A tyrosine on the last strand of bacterial ACP S-malonyltransferase marks the site addressed here, together with an acidic helix and nearby loops. The binder is a nanobody. All structures and binding outcomes are computed, not measured.

Target: MPKIMADHNAEGHLDALLNIWTSSAWNEVWRDASCDVESFQRLGIRHDTRDDELWRLCQQEGIILITGNRNAEGDDSLEVTIVNHRDEDSLPVLTIGDPTRLLKDRAYAARVAEQILEYVLDLENLRGVGRLYVP

Starting nanobody: QVQLQESGGGLVQAGGSLRLSCAASGSFFSILLTGWYRQAPGKQRELLASIQSFGNTLYADSVKDRFTISRDNAKNTVYLQINSLKPEDTAVYYCNSLIRITSRRQYKYWGQGTQVTVSS

Backbone model:
């Protein structure tokens, strides 16, 4: 059963996506995915958990991590973690390409929602990829 | 523009072999995943095998003993060796690649398909 979780900067984005997936138009596909939603609270970890610790925990627990804003200007500690530690069995991280647009543009949010479901349903073929941007 | 081109199909007798090629051309950062699919008339397209950038492979149970996926990174080409061919392998064979075109954008691309016909 696939599991997904937002990092500390994407919790509101995941809430918006869940509203889309649970709507009448999407609900059948969402139920067929049989996807569990995890959180910092449910896992019993601090909200300020470092990227390397969060990534490792998600790998151990079988959780696909959804991230928001990783701008190109600075060190992306999550990218460093992925590059240094991923292997052929690792779950991908799904990164929202434009998190602000997701909250403001319904067509964009729908494209992100669809792409995430497509990747979740194709997960075994995507192990080892490291990071995928959505849409 | 990125394009995928399949080749290597044709007519072959049962028990024979073919090597299919899927060549990527154009400007891109990297190929993340390539899959080989087939579609017979009146049937849905089915995944046969896939290969990732680090060489990890996946095979459908129906073909795992007869088909081998491989790639040549220098040529941006993925191969499907199809052995011990049977008439029921007759189909159009397609490749599909997930290609990162920038550091942050990737798209799926389909080839045009190559016909494989197996005579008894």

Numbering runs sequentially along each chain, not by an antibody scheme. Substitutions are always in the nanobody and are made on the current lead, initially the starting design.

## Variant 1

Q: Arg104 in CDR3 rests against target Asn71 and Tyr133. Would Arg104 to Ile strengthen the predicted grip?

A: No, it weakens the predicted grip greatly, and no reliable pose emerges. A short, branched side chain may fit poorly against the tyrosine ring.

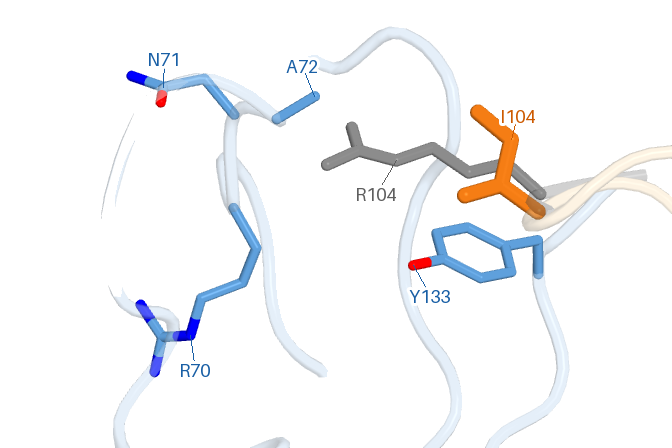
Arg104 (gray) to Ile (orange), overlaid on the earlier pose, with target Asn71 and Tyr133 in blue. Here and below, any dashes link polar atoms that lie close in one sampled model; the text follows the consensus of the predictions, so the two can differ.

## Variant 2

Q: Leu58 in CDR2 grazes target Asn125, and Ser103 in CDR3 grazes target Tyr133. Does Leu58 to His with Ser103 to Gly reduce predicted binding?

A: Yes, sharply, and the model cannot place the nanobody with confidence. Such light contacts do not explain the loss.

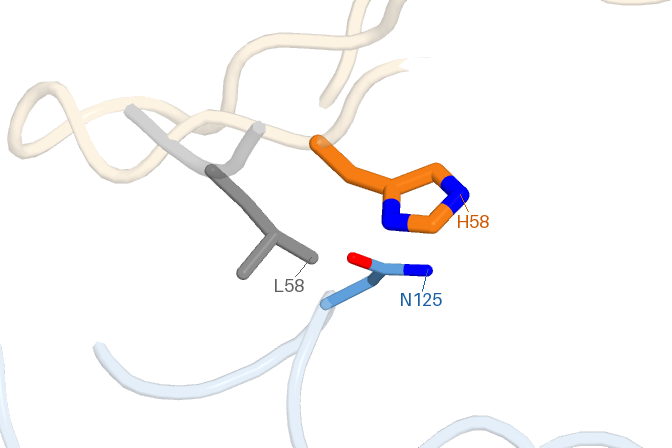
Leu58 to His beside target Asn125.

## Variant 3

Q: Asn56 in CDR2 hydrogen-bonds to the backbone of target Glu88, while Arg104 meets target Asn71 and Tyr133. Can Asn56 to Ser with Arg104 to Gly be regarded as beneficial?

A: No, the pair is predicted to be highly detrimental, leaving the pose uncertain. Either shortened residue may fail to reach its partners.

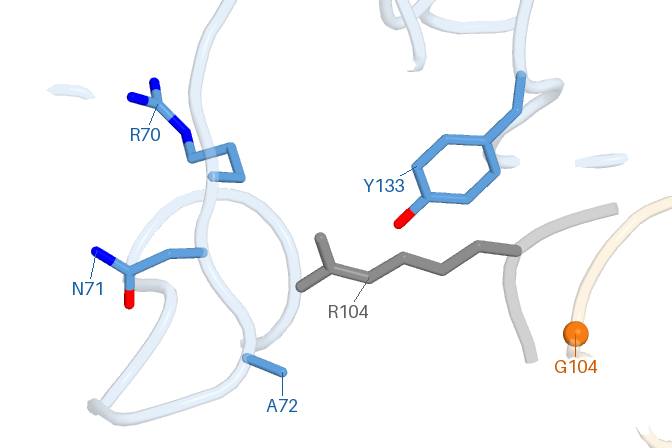
Arg104 to Gly, overlaid on the earlier pose near target Asn71 and Tyr133.

## Variant 4

Q: Leu32 (CDR1) contacts target Val129, Phe54 (CDR2) contacts target Arg86, and Leu98 (CDR3) brushes target Tyr119, Leu126 and Leu132. Would a variant built with Leu32 to Pro, Phe54 to Tyr and Leu98 to Met beat the current lead?

A: Probably not; it is predicted to fall far short, without a dependable pose. Proline might distort CDR1, but its effect is not isolated.

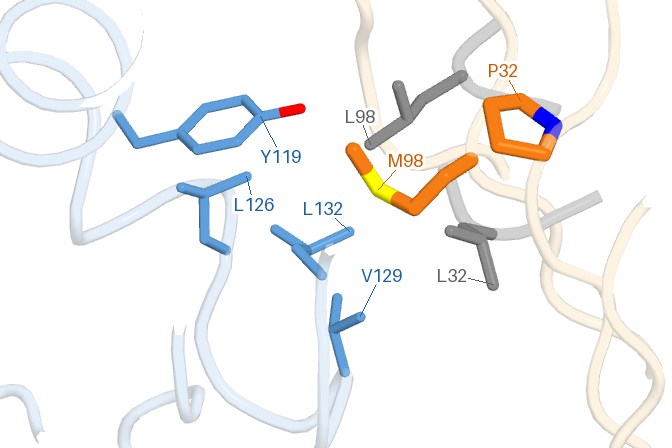
Leu98 to Met and Leu32 to Pro near target Tyr119 and Val129.

## Variant 5

Q: Leu32 touches target Val129, while Leu33 (CDR1) touches target Asn125, to which Ser50 (CDR2) hydrogen-bonds. Would Leu32 to Phe, Leu33 to Thr and Ser50 to Tyr tighten the modelled grip?

A: No, the modelled grip is far weaker and the placement unresolved. The added rings may crowd the interface.

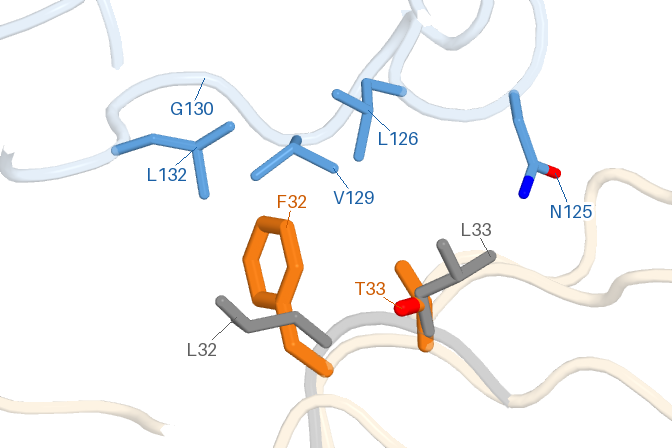
Leu32 to Phe and Leu33 to Thr, overlaid on the earlier pose near target Asn125 and Val129.

## Variant 6

Q: Lys108 in CDR3 only just reaches target Asp122. Does Lys108 to Arg reduce predicted binding?

A: No, predicted binding increases, and this becomes the current lead. Arg108 forms a salt bridge with Asp122, probably because its longer reach and broad guanidinium group suit the carboxylate.

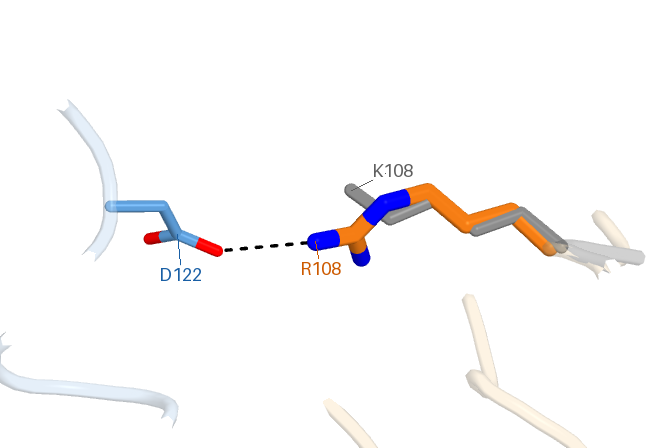
Lys108 to Arg beside target Asp122.

## Variant 7

Q: In CDR3, Arg100 hydrogen-bonds to the backbone of target Arg131, Arg104 now hydrogen-bonds to target Asn69 while touching Tyr133, and Arg108 pairs with target Asp122. Can Arg100 to Trp, Arg104 to Met and Arg108 to His be considered beneficial?

A: No, they are computed to be very harmful, and no convincing pose remains. Lost polar bonds and positive charge are plausible causes.

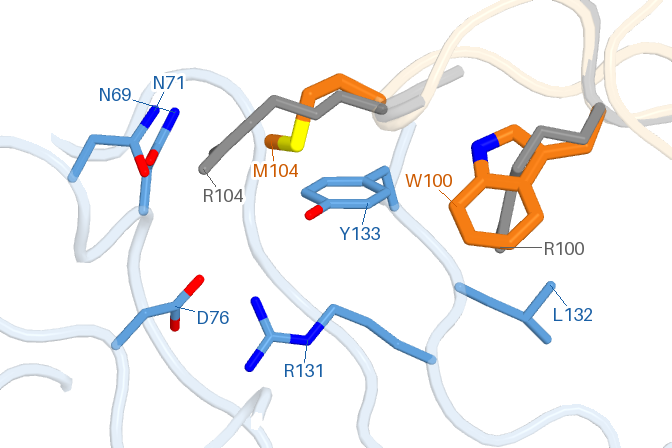
Arg104 to Met and Arg100 to Trp, overlaid on the earlier pose near target Arg131 and Tyr133.

## Variant 8

Q: Leu58 lies against target Glu124 and Asn125. Gln106 in CDR3 touches target Leu132 and hydrogen-bonds to target Tyr119 and the Tyr133 backbone. If built, would Leu58 to Thr with Gln106 to Phe beat the current lead?

A: Probably not; expected binding is far poorer, with no trustworthy pose. Phenylalanine's side chain cannot hydrogen-bond as glutamine's does, though Thr58 may also contribute.

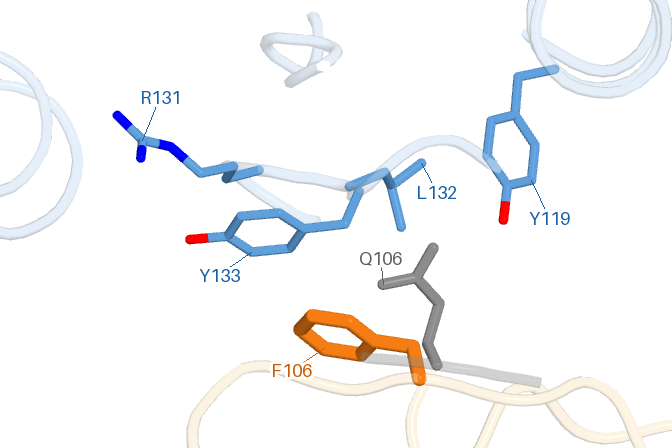
Gln106 to Phe, overlaid on the earlier pose near target Tyr119, Leu132 and Tyr133.

## Variant 9

Q: Leu33 touches target Asn125, Asn56 touches target Glu88 and bonds to its backbone, and Tyr107 (CDR3) has no lasting partner. Would Leu33 to Tyr, Asn56 to Lys and Tyr107 to Glu strengthen the predicted grip?

A: Yes, predicted binding strengthens, and all three carry forward. Tyr33 adds a hydrogen bond to Asn125, Lys56 rests on Glu88 and forms a salt bridge with target Asp89, and Glu107 remains unengaged. Gln106 also gains packing against target Tyr133, and Arg108 a salt bridge with target Glu118. Better charge pairing likely helps, but no single substitution can be credited.

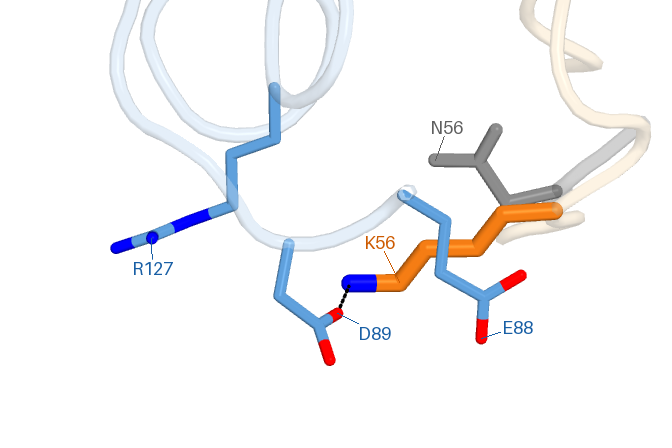
Asn56 to Lys near target Glu88 and Asp89.

## Variant 10

Q: Leu58 sits against target Glu124. Does Leu58 to Ile reduce predicted binding?

A: No, predicted binding holds, and the current lead keeps leucine. Ile58 only skims target Glu124 and Asn125, suggesting that close packing here adds little.

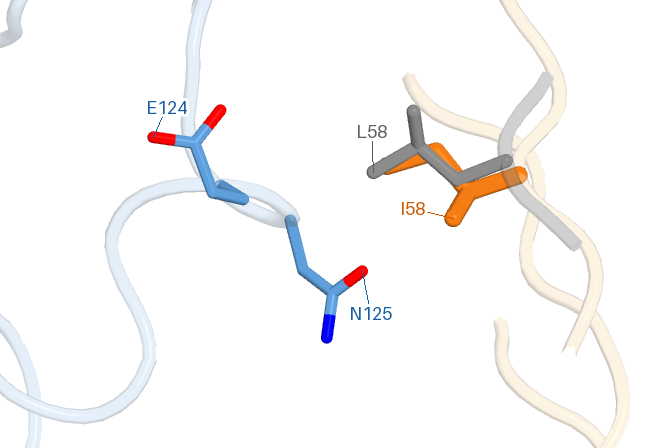
Leu58 to Ile beside target Glu124 and Asn125.

## Variant 11

Q: Gln52 in CDR2 hydrogen-bonds to the backbone of target Glu88, and Leu98 brushes target Tyr119, Leu126 and Leu132. Can Gln52 to Thr with Leu98 to Met be regarded as beneficial?

A: Yes, the pair is predicted to be beneficial and joins the current lead. Thr52 settles against target Asn125, and Met98 against Tyr119. Tyr33 moves its hydrogen bond from Asn125 to target Asp122 and gains packing with Asp122 and Leu126. Together, the substitutions seem to seat the nanobody better on the helix.

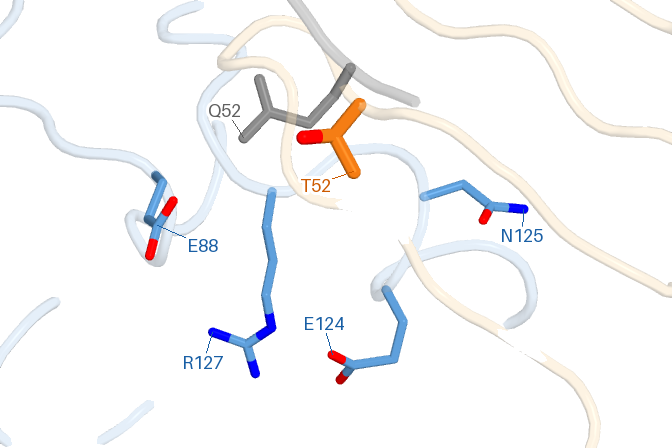
Gln52 to Thr near target Glu88 and Asn125.

## Variant 12

Q: Arg100 bonds to the backbone of target Arg131, while Ser103 and Arg105, also in CDR3, graze target Tyr133. If built, would Arg100 to Gln, Ser103 to Tyr and Arg105 to Lys beat the current lead?

A: Probably not; the variant is predicted to fall short. Tyr103 leans on Tyr133, but Gln100 and Lys105 keep no stable contact. The lost backbone bond may outweigh the new packing.

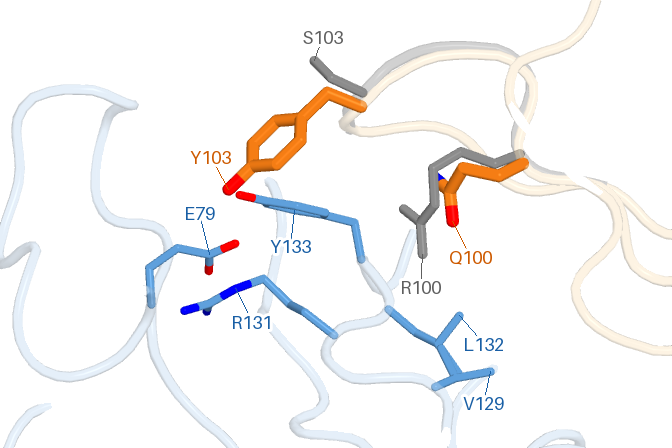
Ser103 to Tyr and Arg100 to Gln near target Arg131 and Tyr133.

## Variant 13

Q: Thr52 touches target Asn125, Gln106 engages target Tyr119, Leu132 and Tyr133, and Arg108 pairs with target Glu118 and Asp122. Would Thr52 to Phe, Gln106 to Thr and Arg108 to Thr strengthen the computed grip?

A: No, the computed grip weakens drastically, and the pose is undetermined. Threonine at 108 cannot form salt bridges, at 106 it may be too short, and Phe52 may be too bulky.

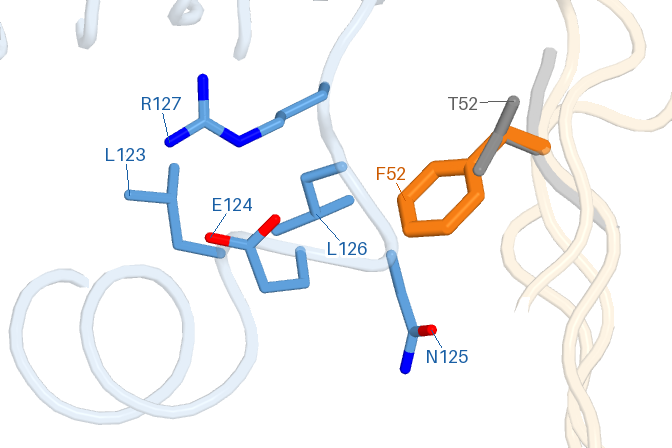
Thr52 to Phe, overlaid on the earlier pose near target Glu124 and Asn125.

## Variant 14

Q: Tyr33 hydrogen-bonds to target Asp122 and lies across it, Asn125 and Leu126, while Met98 meets target Tyr119. Does Tyr33 to Leu with Met98 to Phe reduce predicted binding?

A: Yes, greatly, and no credible pose is found. Leucine lacks the hydroxyl, but earlier leads tolerate Leu33, so the rigid Phe98 or the combination may be responsible.

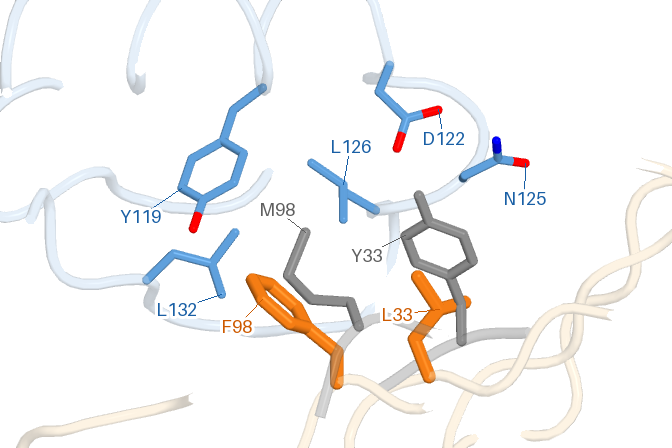
Tyr33 to Leu and Met98 to Phe near target Tyr119 and Asp122.

## Variant 15

Q: Arg104 lies against target Tyr133. Can Arg104 to Gly, on its own, be considered beneficial?

A: No, it is predicted to be detrimental. Gly104 hardly reaches Tyr133. Nanobody Arg105 takes up that contact and bonds to the backbone of target Pro135, but Tyr33 loses its packing with target Asp122, as does Lys56 with target Glu88. The neighbouring arginine apparently compensates only partly.

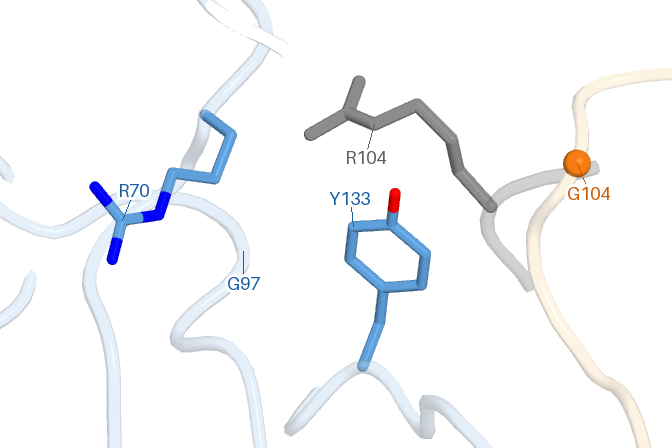
Arg104 to Gly near target Arg70 and Tyr133.

## Variant 16

Q: Leu32 rests on target Val129. Assuming the Leu32 to Ala variant were built, would it beat the current lead?

A: Probably not; it is predicted to fall far short. Ala32 still touches Val129, and Arg100 gains a bond to that residue's backbone, but Tyr33 and Thr52 lose packing with target Asp122 and Asn125, respectively. Leucine's bulk may position the loops, although the contacts only partly explain so large a loss.

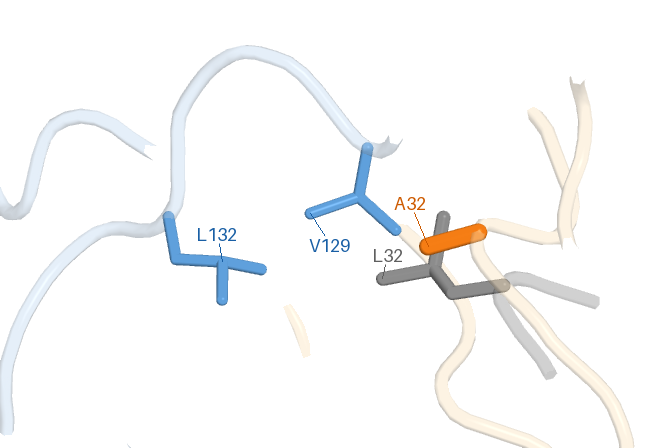
Leu32 to Ala near target Val129 and Leu132.

## Variant 17

Q: Arg104 contacts target Tyr133. Would Arg104 to Phe strengthen the predicted grip?

A: No, predicted binding stays roughly where it is, and arginine is kept. Phe104 lies against target Asn71 and Tyr133. Given the isoleucine and glycine results, a large, flat group seems to matter more than charge.

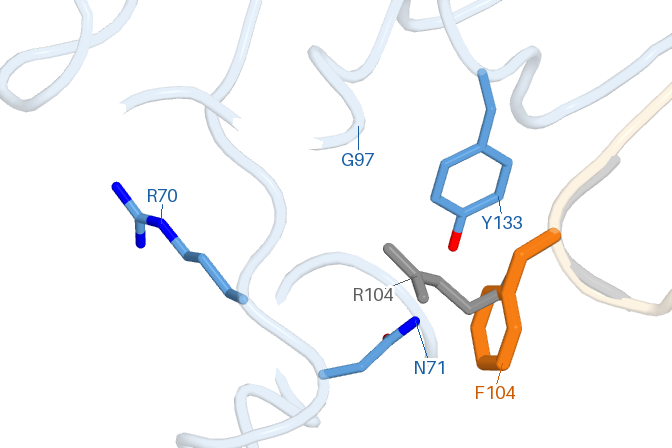
Arg104 to Phe near target Asn71 and Tyr133.

## What the target wants

The best design carries Leu33 to Tyr, Gln52 to Thr, Asn56 to Lys, Leu98 to Met, Tyr107 to Glu and Lys108 to Arg. It is predicted to bind far better than the start, with a confidently modelled interface.

Final nanobody: QVQLQESGGGLVQAGGSLRLSCAASGSFFSILYTGWYRQAPGKQRELLASITSFGKTLYADSVKDRFTISRDNAKNTVYLQINSLKPEDTAVYYCNSMIRITSRRQERYWGQGTQVTVSS

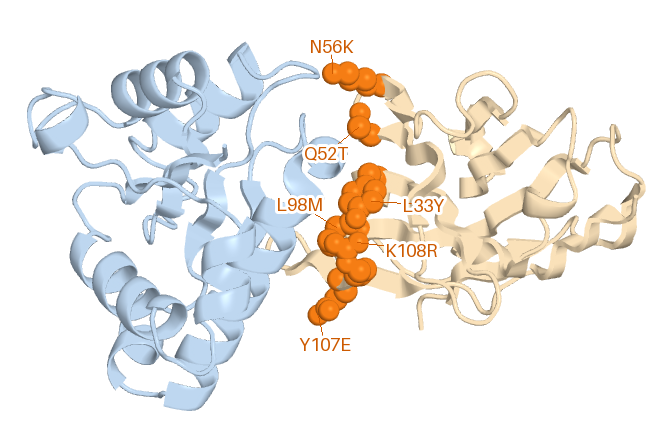
The final complex, with the target pale blue, the nanobody pale orange and the substituted side chains as orange spheres.

The predictions favor positive side chains facing the target's acids: Arg108 for Glu118 and Asp122, and Lys56 for Asp89. Along the target helix they favor the ring and hydroxyl of nanobody Tyr33, flexible Met98, and small, polar Ser50 and Thr52. Of these, only Arg108 shows its benefit in isolation.

They also favor leucine-sized bulk at nanobody position 32 against target Val129, Arg100 and Gln106 hydrogen-bonding to the target strand's backbone, and arginine or phenylalanine at 104 against target Tyr133. Position 58 accepts leucine or isoleucine. They disfavor alanine at 32, isoleucine or glycine at 104, and combinations that strip CDR3 of its hydrogen bonds and salt bridges.